The target was Gem (nuclear organelle) associated protein 7 from brown trout, Salmo trutta, or possibly one domain of it. The site comprised a strand at its C-terminus, a helix nearer its N-terminus and adjoining residues.

Target sequence: QPTMAEQPQPHVSVLPSTETGTDSVQFREETLIAMTNKRVQFHVYERVKVEAKFGASDIDVLNFQVSELHTPIGVQKEALLRCQGVISYSFDL

Starting minibinder, 66 residues: GPPPPKRVEVTLYEIDDPNFDYDEKTKAKIREEVIKKSSGPITRIGVELFKRDGKNYAKVIMLKEV

This is the structural model for those sequences.
């Protein structure tokens, strides 16, 4: 049985799975397009939150080229974030 | 008031199971578990299973209403 890292959460209501036929690869590609020029919040190892403008990622979406990276210690004009250190990321549409 | 924004959240889970199967049953179990743990309504969810550097991963992409 797969083991996943536990996260604290509130409950989720019953949600429809109404978008049948869309596979995860198509959703990933649509997400990359939607990230263009968006401010993205990255949750990195040890509960650090950083925020940057998305520029580009590699083909597997494991490395992120970003700009205006806001960290607790300052702002970097350009940065490369590696997936190994990223636990999650999010952005508003 | 204005409608609440939609948000995309992507999470990477390491799977510590050497017998991990890359199939739709496994994806369905992961979707169910993530939905239980997630806050707010989820309008779309995608799960990609892959191996990298000898480790198994699930990448979960969610479209949520806040």
């Amino acid at each position: 049985q797969p083991t996943m890292a536990e996260q604290p959460q509130p409950h989720v209501s019953v949600l429809p799975s109404t978008e049948t036929g869309t596979d995860s690869v198509q959703f990933r590609e649509e997400t990359l397009i939607a990230m263009t020029n968006k401010r993205v919040q990255f949750h990195v190892y040890e509960r650090v939150k950083v925020e940057a403008k998305f520029g580009a990622s590699d083909i597997d979406v494991l490395n992120f080229q970003v700009s205006e990276l806001h960290t607790p210690i300052g702002v970097q004009k350009e940065a490369l974030l590696r997936c190994q250190g990223v636990i999650s990321y999010s952005f508003d549409l | 008031g204005p409608p609440p924004p939609k948000r995309v959240e992507v999470t990477l889970y390491e799977i510590d199971d050497p017998n991990f199967d890359y199939d739709e049953k496994t994806k369905a179990k992961i979707r169910e578990e993530v939905i239980k743990k997630s806050s707010g309504p989820i309008t779309r969810i995608g799960v990609e299973l892959f191996k990298r550097d000898g480790k198994n991963y699930a990448k979960v992409i969610m479209l949520k209403e806040v």

The binder's first strand initially paired with target Ile87 to Leu93, while its second and third strands met the helix around target Phe27 and Arg28. All structures and binding outcomes here were computed, not measured. Each mutant was built on the current lead, at first the starting design, and compared with it.

The first mutant changed binder Arg7 to Gly. This first-strand arginine lay against target Ser90 and formed a salt bridge with Asp92. Under the mutation, predicted affinity moved downward. Gly7 only grazed the target, and binder Leu63 lost contact with target Leu93. Glycine's flexibility and lack of a side chain may have loosened the strand.

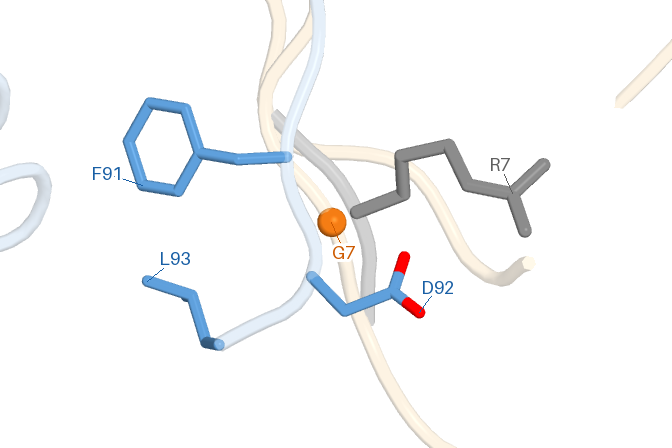
Arg7 to Gly beside target Phe91, Asp92 and Leu93, with the old side chain gray, the new residue orange and the target blue. Here and below, any dashes link polar atoms that lie close in one sampled model; the description keeps to bonds found in a majority of the models.

Arg7 to Val came with Asp17 to Thr, Ile30 to Thr and Ile42 to Asn, at loop, helix and second-strand positions lacking steady target contact. Predicted binding deteriorated sharply, and no reliable pose emerged. Swapping two isoleucines for polar residues might have weakened the binder's fold, but no mutation could be singled out.

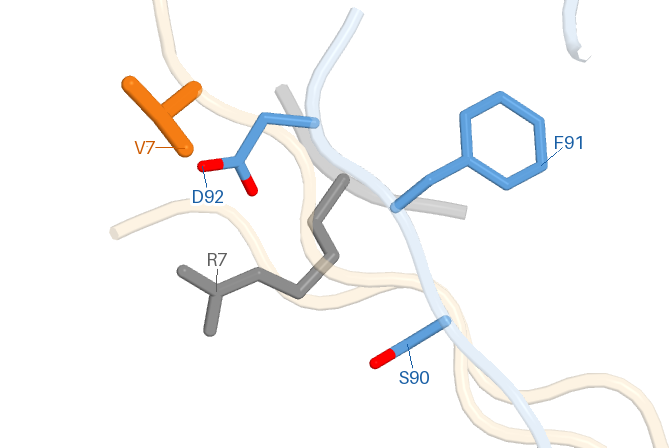
Arg7 to Val, overlaid on the earlier pose near target Ser90, Phe91 and Asp92.

Lys59 to His replaced a third-strand residue that hydrogen-bonded to the backbone of target Asp60. This neither helped nor hurt predicted binding. His59 brushed target Arg28 and Tyr89, and binder Glu48 gained contact with target Val25. The lysine's bond seemed dispensable.

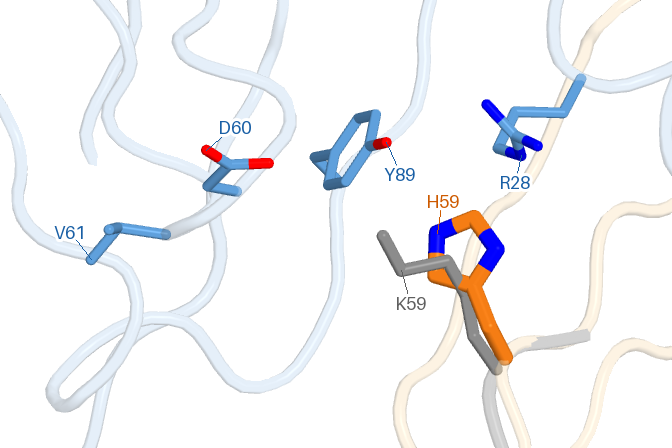
Lys59 to His with target Arg28, Asp60, Val61 and Tyr89.

Leu12 to Arg altered a first-strand residue whose backbone paired with target Ile87. Versus the current lead, this mutant was the stronger predicted binder, and it took over. Arg12 kept the pairing and added hydrogen bonds to the backbone of target Cys83, Gln84 and Val86, while binder Arg7 gained bonds to target Gln41 and Ser90. The long arginine, with several hydrogen-bond donors, probably suited the carbonyls where this short target helix ends.

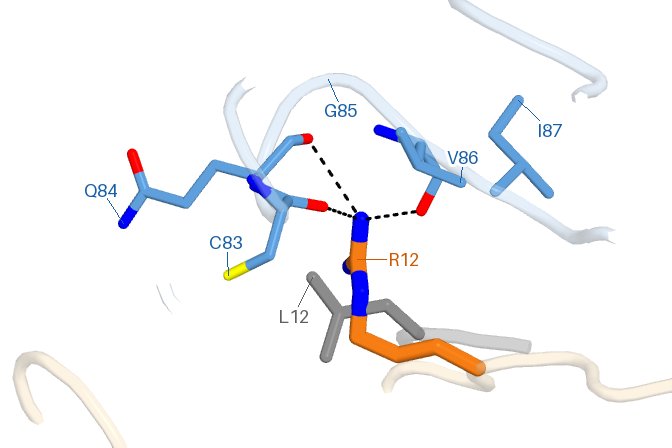
Leu12 to Arg beside target Cys83 to Ile87.

Next came Arg12 to Lys, Arg31 to Phe, Arg44 to Gln and Leu63 to Tyr. Besides Arg12's new bonds, the old residues supplied salt bridges from helical Arg31 to target Glu19 and from second-strand Arg44 to target Asp23 and Glu30, plus third-strand Leu63's contact with target Leu93. Predicted affinity fell steeply, with no dependable pose. Removing so many polar anchors at once was a plausible cause.

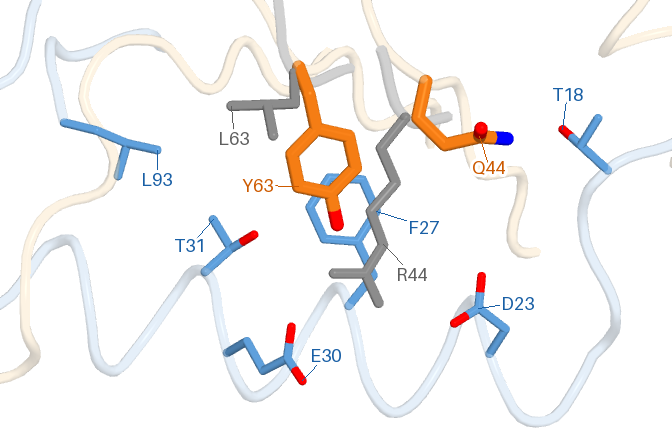
Arg44 to Gln and Leu63 to Tyr, overlaid on the earlier pose near target Asp23, Phe27, Glu30 and Leu93.

Pro41 to Ile changed a second-strand residue with no regular target contact. Predicted binding held steady, and the current lead stayed. Ile41 also remained off the interface. Elsewhere, binder Ile45 reached target Thr20 and binder Arg31 lost its bridge to target Glu19, which suggested that the bridge mattered little.

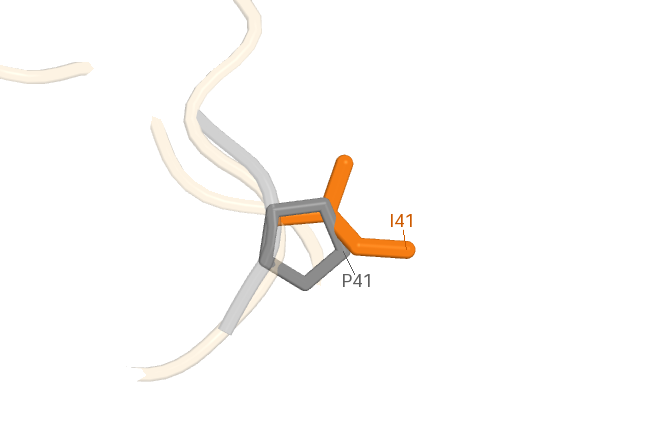
Pro41 to Ile, with no target residue close enough to draw.

Pro41 to Ile was then combined with Arg7 to Met, Thr11 to Val and Glu48 to Ile. Arg7 had bonded to target Gln41, Ser90 and Asp92, and Thr11 rested on target Ser88. Second-strand Glu48 lay against target Ser24 and Arg28, forming a salt bridge with the latter. The set helped predicted binding, and all four were carried forward. Val11 and Ile48 kept the old packing, Met7 touched only lightly, and Ile41 stayed clear. Valine and isoleucine favor strands and may have firmed up the sheet, though individual contributions were unresolved. The salt bridges at 7 and 48 evidently were not essential.

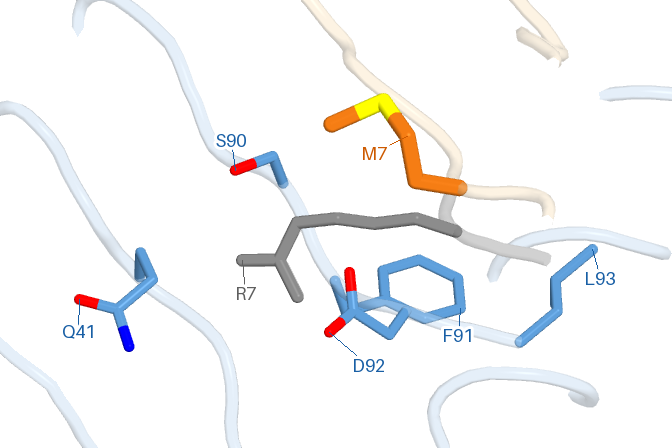
Arg7 to Met with target Gln41 and Ser90 to Leu93.

Another mutant joined Val10 to Ile, Arg12 to Leu, Ile41 to Pro and Val47 to Ile. Val10 paired with and leaned on target Tyr89, Arg12 bonded to target Gln84 and Val86, Ile41 made no contact, and Val47's backbone bonded to target Ser24. This was probably a weaker binder than the current lead, as modelled. Both new isoleucines preserved their contacts, but Leu12 kept only its strand pairing, making the lost arginine bonds the likeliest cause.

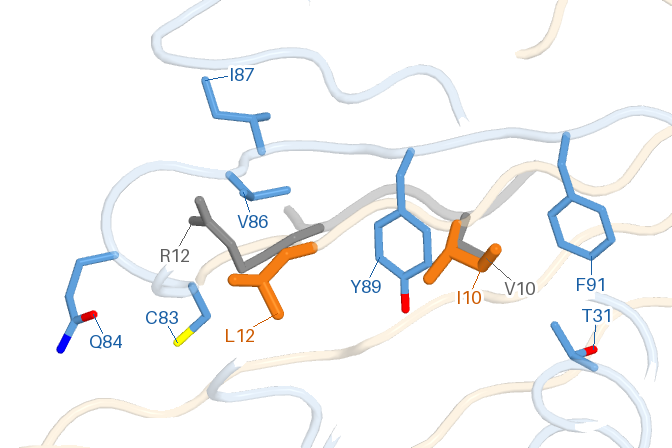
Arg12 to Leu and Val10 to Ile near target Gln84, Val86, Ile87 and Tyr89.

Val10 to Met, at the Tyr89 contact, accompanied Arg31 to Asn, Ile45 to Val and Gly46 to Asn. Arg31 now had no steady partner, while second-strand Ile45 and Gly46 skimmed target Phe27, the glycine also grazing Ser24. Under these mutations, predicted affinity dropped far. Met10 stayed paired and Asn46 pressed on Phe27, but the binder lost bonds to target Asp23, Ser24 and Val86. Added bulk at 46 may have displaced the sheet.

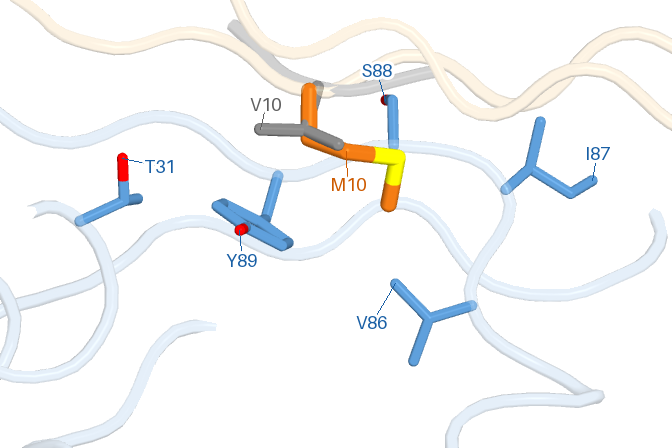
Val10 to Met near target Thr31, Ser88 and Tyr89.

Thr26 to Ser trimmed a binder helix residue with no consistent target contact. Computed binding was essentially unchanged, and the mutation was not kept. Ser26 likewise stayed off the target, as might be expected for a small change outside the interface.

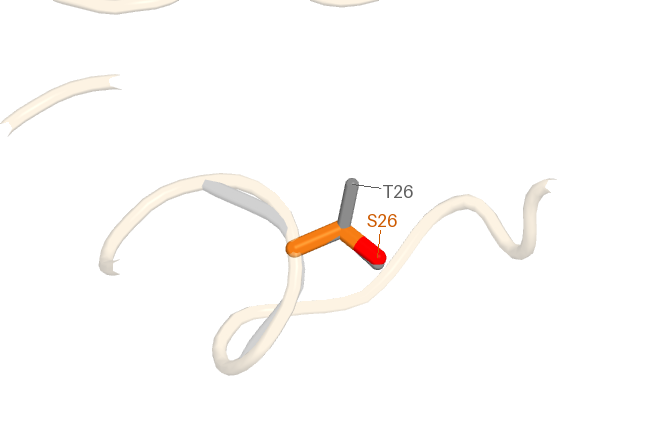
Thr26 to Ser, with no target residue within drawing range.

Gly46 to Asn was evaluated alone, at the spot grazing target Ser24 and Phe27. It badly hurt predicted binding and left no trustworthy pose. The sheet probably lay too close to the target helix here to accommodate a side chain.

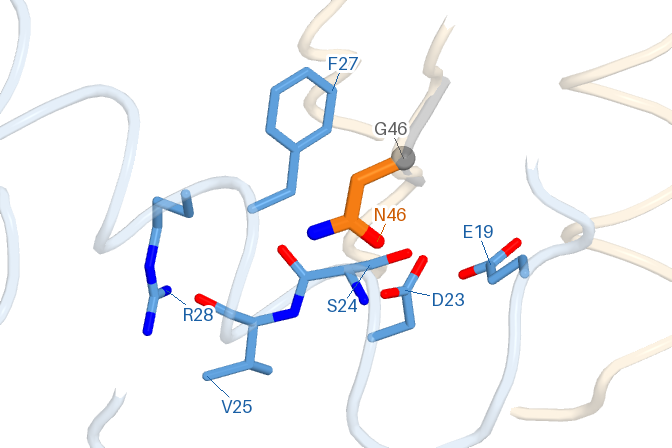
Gly46 to Asn, overlaid on the earlier pose near target Asp23, Ser24, Phe27 and Arg28.

The next mutant combined Arg12 to Lys, Arg44 to Asn, Ile45 to Val and Gly46 to Ser. The arginines had bonded to target Gln84 and Val86 and to Asp23 and Glu30, respectively, and positions 44 to 46 bordered target Phe27. Versus the current lead, it was a much weaker predicted binder. Lys12 retained only strand pairing, so positive charge alone apparently could not replace arginine. Asn44 and Ser46 both met Phe27, but the salt bridges were gone. Lost bonds and crowding could both have contributed.

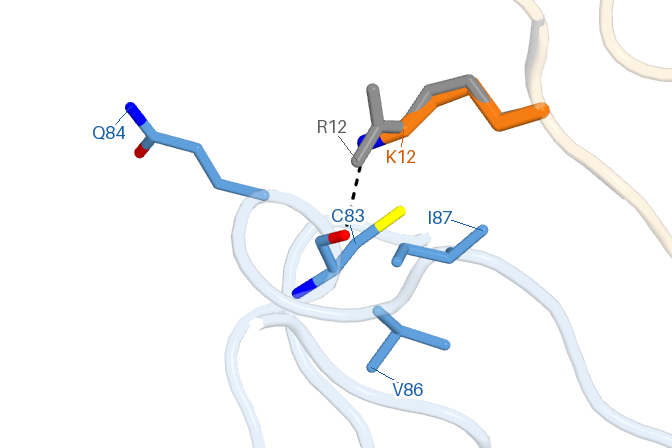
Arg12 to Lys with target Cys83, Gln84, Val86 and Ile87.

Val8 to Leu, Arg44 to Leu, Ile48 to Thr and Leu63 to Phe followed. Val8 nestled against target Phe91 and Leu93, Arg44 bridged the two target acids, Ile48 covered target Ser24 and Arg28, and Leu63 brushed target Phe27 and Leu93. Predicted affinity plunged, and no convincing pose was found. Leucine could not form Arg44's bridges, and the larger residues at 8 and 63 may have overfilled the hydrophobic patch.

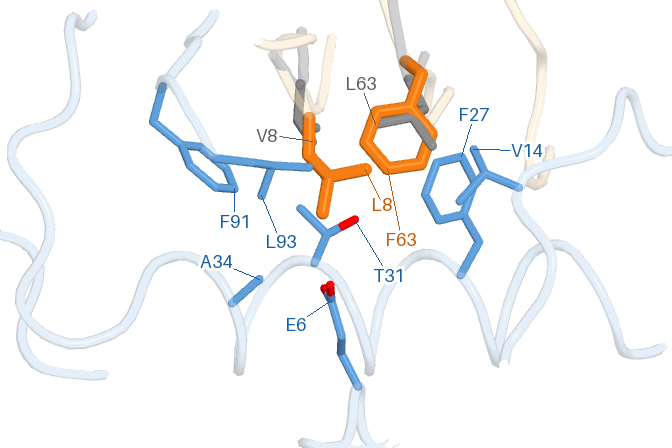
Val8 to Leu and Leu63 to Phe, overlaid on the earlier pose near target Phe27, Phe91 and Leu93.

Val10 to Ile and Val47 to Ile, at the contacts with target Tyr89 and Ser24, returned with Ile48 to Glu and Lys59 to Leu. Ile48 lay on target Ser24 and Arg28, while Lys59 lightly touched target Val61 and Cys83. Modelled binding deteriorated greatly. Glu48 restored the bridge to Arg28 and Leu59 settled on Val61, but Ile47 lost the bond to Ser24 and binder Arg12 lost its bond to target Gln84. The new contacts apparently did not offset those losses.

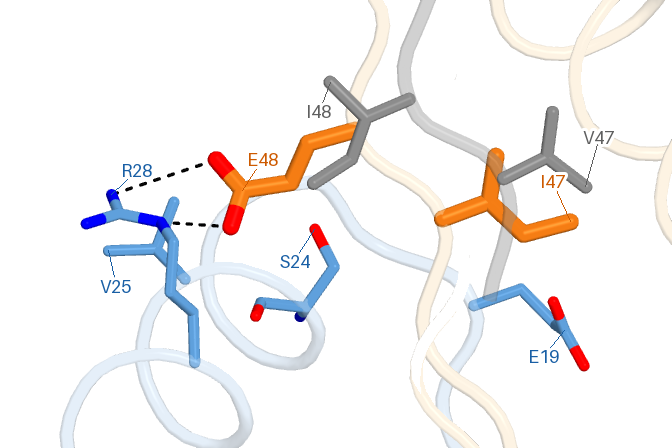
Ile48 to Glu and Val47 to Ile near target Ser24, Val25 and Arg28.

Glu9 to Ala, Val10 to Thr, Glu24 to Lys and Arg44 to Gly were evaluated together. Glu9 and Val10 rested on target Ser90 and Tyr89, helical Glu24 skimmed target Thr20 and Gly21, and Arg44 held its salt bridges. The combination severely hurt predicted binding, yielding no credible pose. Losing Arg44 and placing a hydroxyl against Tyr89 were both possible causes.

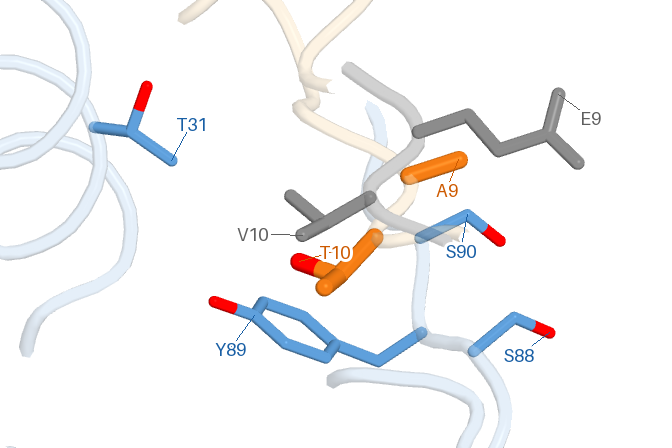
Val10 to Thr and Glu9 to Ala, overlaid on the earlier pose near target Ser88, Tyr89 and Ser90.

Ile61 to Lys changed a third-strand residue seated against target Phe27 and Arg28. This mutant was predicted to bind far more weakly than the current lead. Lys61 still met Phe27 but not Arg28, binder Arg44 lost target Asp23 and Phe27, and binder Ile48 lost target Arg28. A positive charge probably sat poorly in this hydrophobic contact beside an arginine.

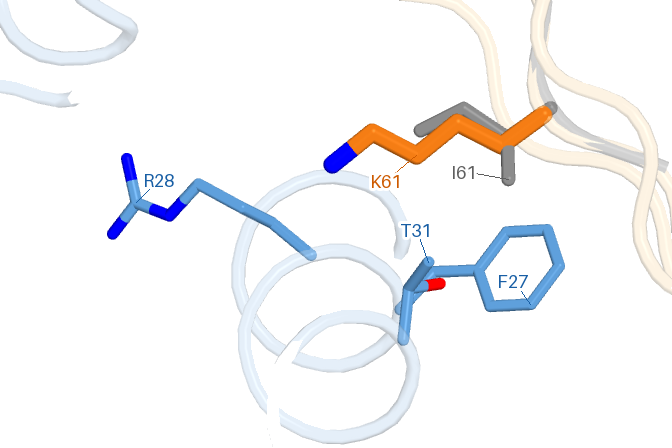
Ile61 to Lys with target Phe27, Arg28 and Thr31.

Gly46 to Ala added just a methyl group facing target Ser24 and Phe27. Predicted affinity moved far downward, and no reliable pose remained. Together with the asparagine and serine mutants, this suggested that only glycine fitted comfortably.

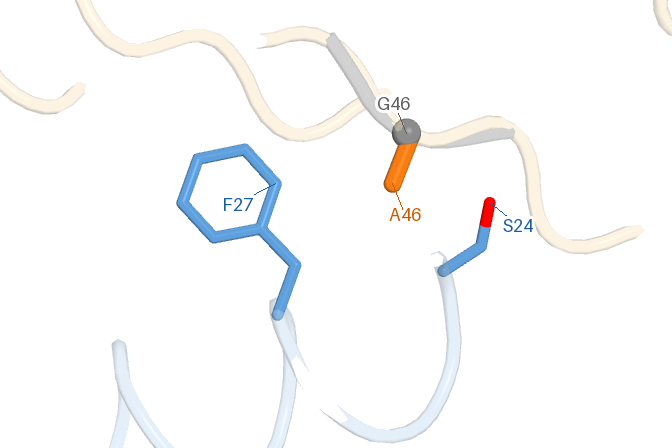
Gly46 to Ala, overlaid on the earlier pose beside target Ser24 and Phe27.

Glu9 to Leu was paired with three third-strand mutations: Ile61 to Tyr, Met62 to Ile and Leu63 to Tyr. Glu9 lay on target Ser90 and Ile61 on target Phe27 and Arg28, while Met62 and Leu63 grazed Phe27, the leucine also reaching target Leu93. Computed binding worsened drastically, with no dependable pose. Two tyrosines may have been too bulky against the target helix, though neither was tested alone.

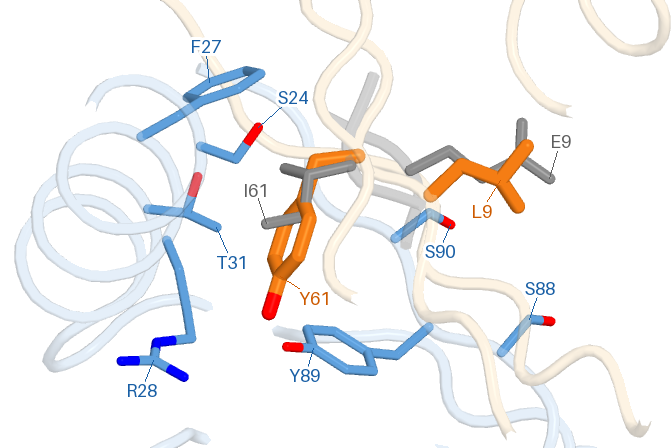
Ile61 to Tyr and Glu9 to Leu, overlaid on the earlier pose near target Phe27, Arg28 and Ser90.

Arg12 to Met replaced the side chain bonded to the backbone of target Gln84 and Val86. It hurt predicted binding. Met12 kept the pairing with target Ile87 and lay against target Val86 and Tyr89, but made no side-chain hydrogen bonds. Length and hydrophobic contact seemed a poor substitute for arginine's donors.

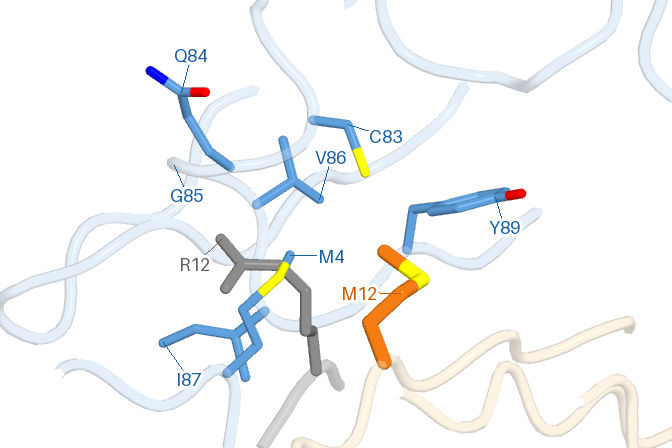
Arg12 to Met near target Gln84, Val86, Ile87 and Tyr89.

The best design overall carried Arg7 to Met, Thr11 to Val, Leu12 to Arg, Pro41 to Ile and Glu48 to Ile. It was predicted to bind far better than the starting design, with a confidently modelled interface.

Final sequence: GPPPPKMVEVVRYEIDDPNFDYDEKTKAKIREEVIKKSSGIITRIGVILFKRDGKNYAKVIMLKEV

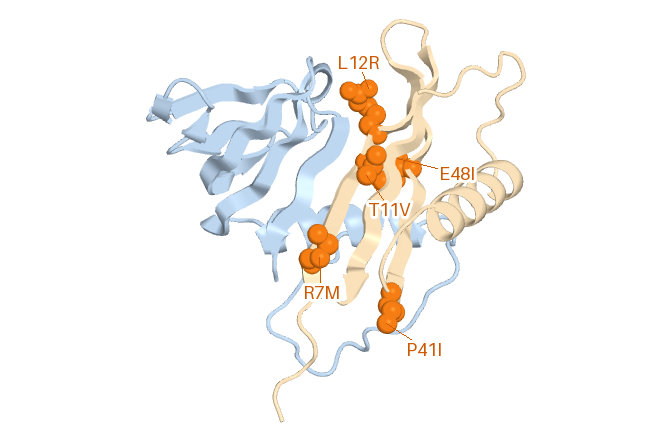
The final complex, with the target pale blue, the binder pale orange and the mutated side chains as orange spheres.

The predictions favored a binder that extended the target's sheet, pairing binder Lys6, Val8, Val10 and Arg12 with the backbone of target Leu93, Phe91, Tyr89 and Ile87. Valines at 8 and 10 supplied compact hydrophobic contacts, with Glu9 and Val11 resting on target Ser90 and Ser88. Arginine at 12, bonding to the backbone of target Gln84 and Val86, was the best-supported gain.

Against the target helix, the predictions favored glycine at binder position 46, isoleucine at 61 on target Phe27 and Arg28, and Val47's backbone bond to target Ser24. Ile48 also suited this face, and Arg44 bridged target Asp23 and Glu30, although neither position was mutated alone. The changes to avoid were any side chain at 46, lysine at 61, glycine at 7, loss of Arg12 and, less certainly, loss of Arg44 or bulky aromatics at 61 and 63.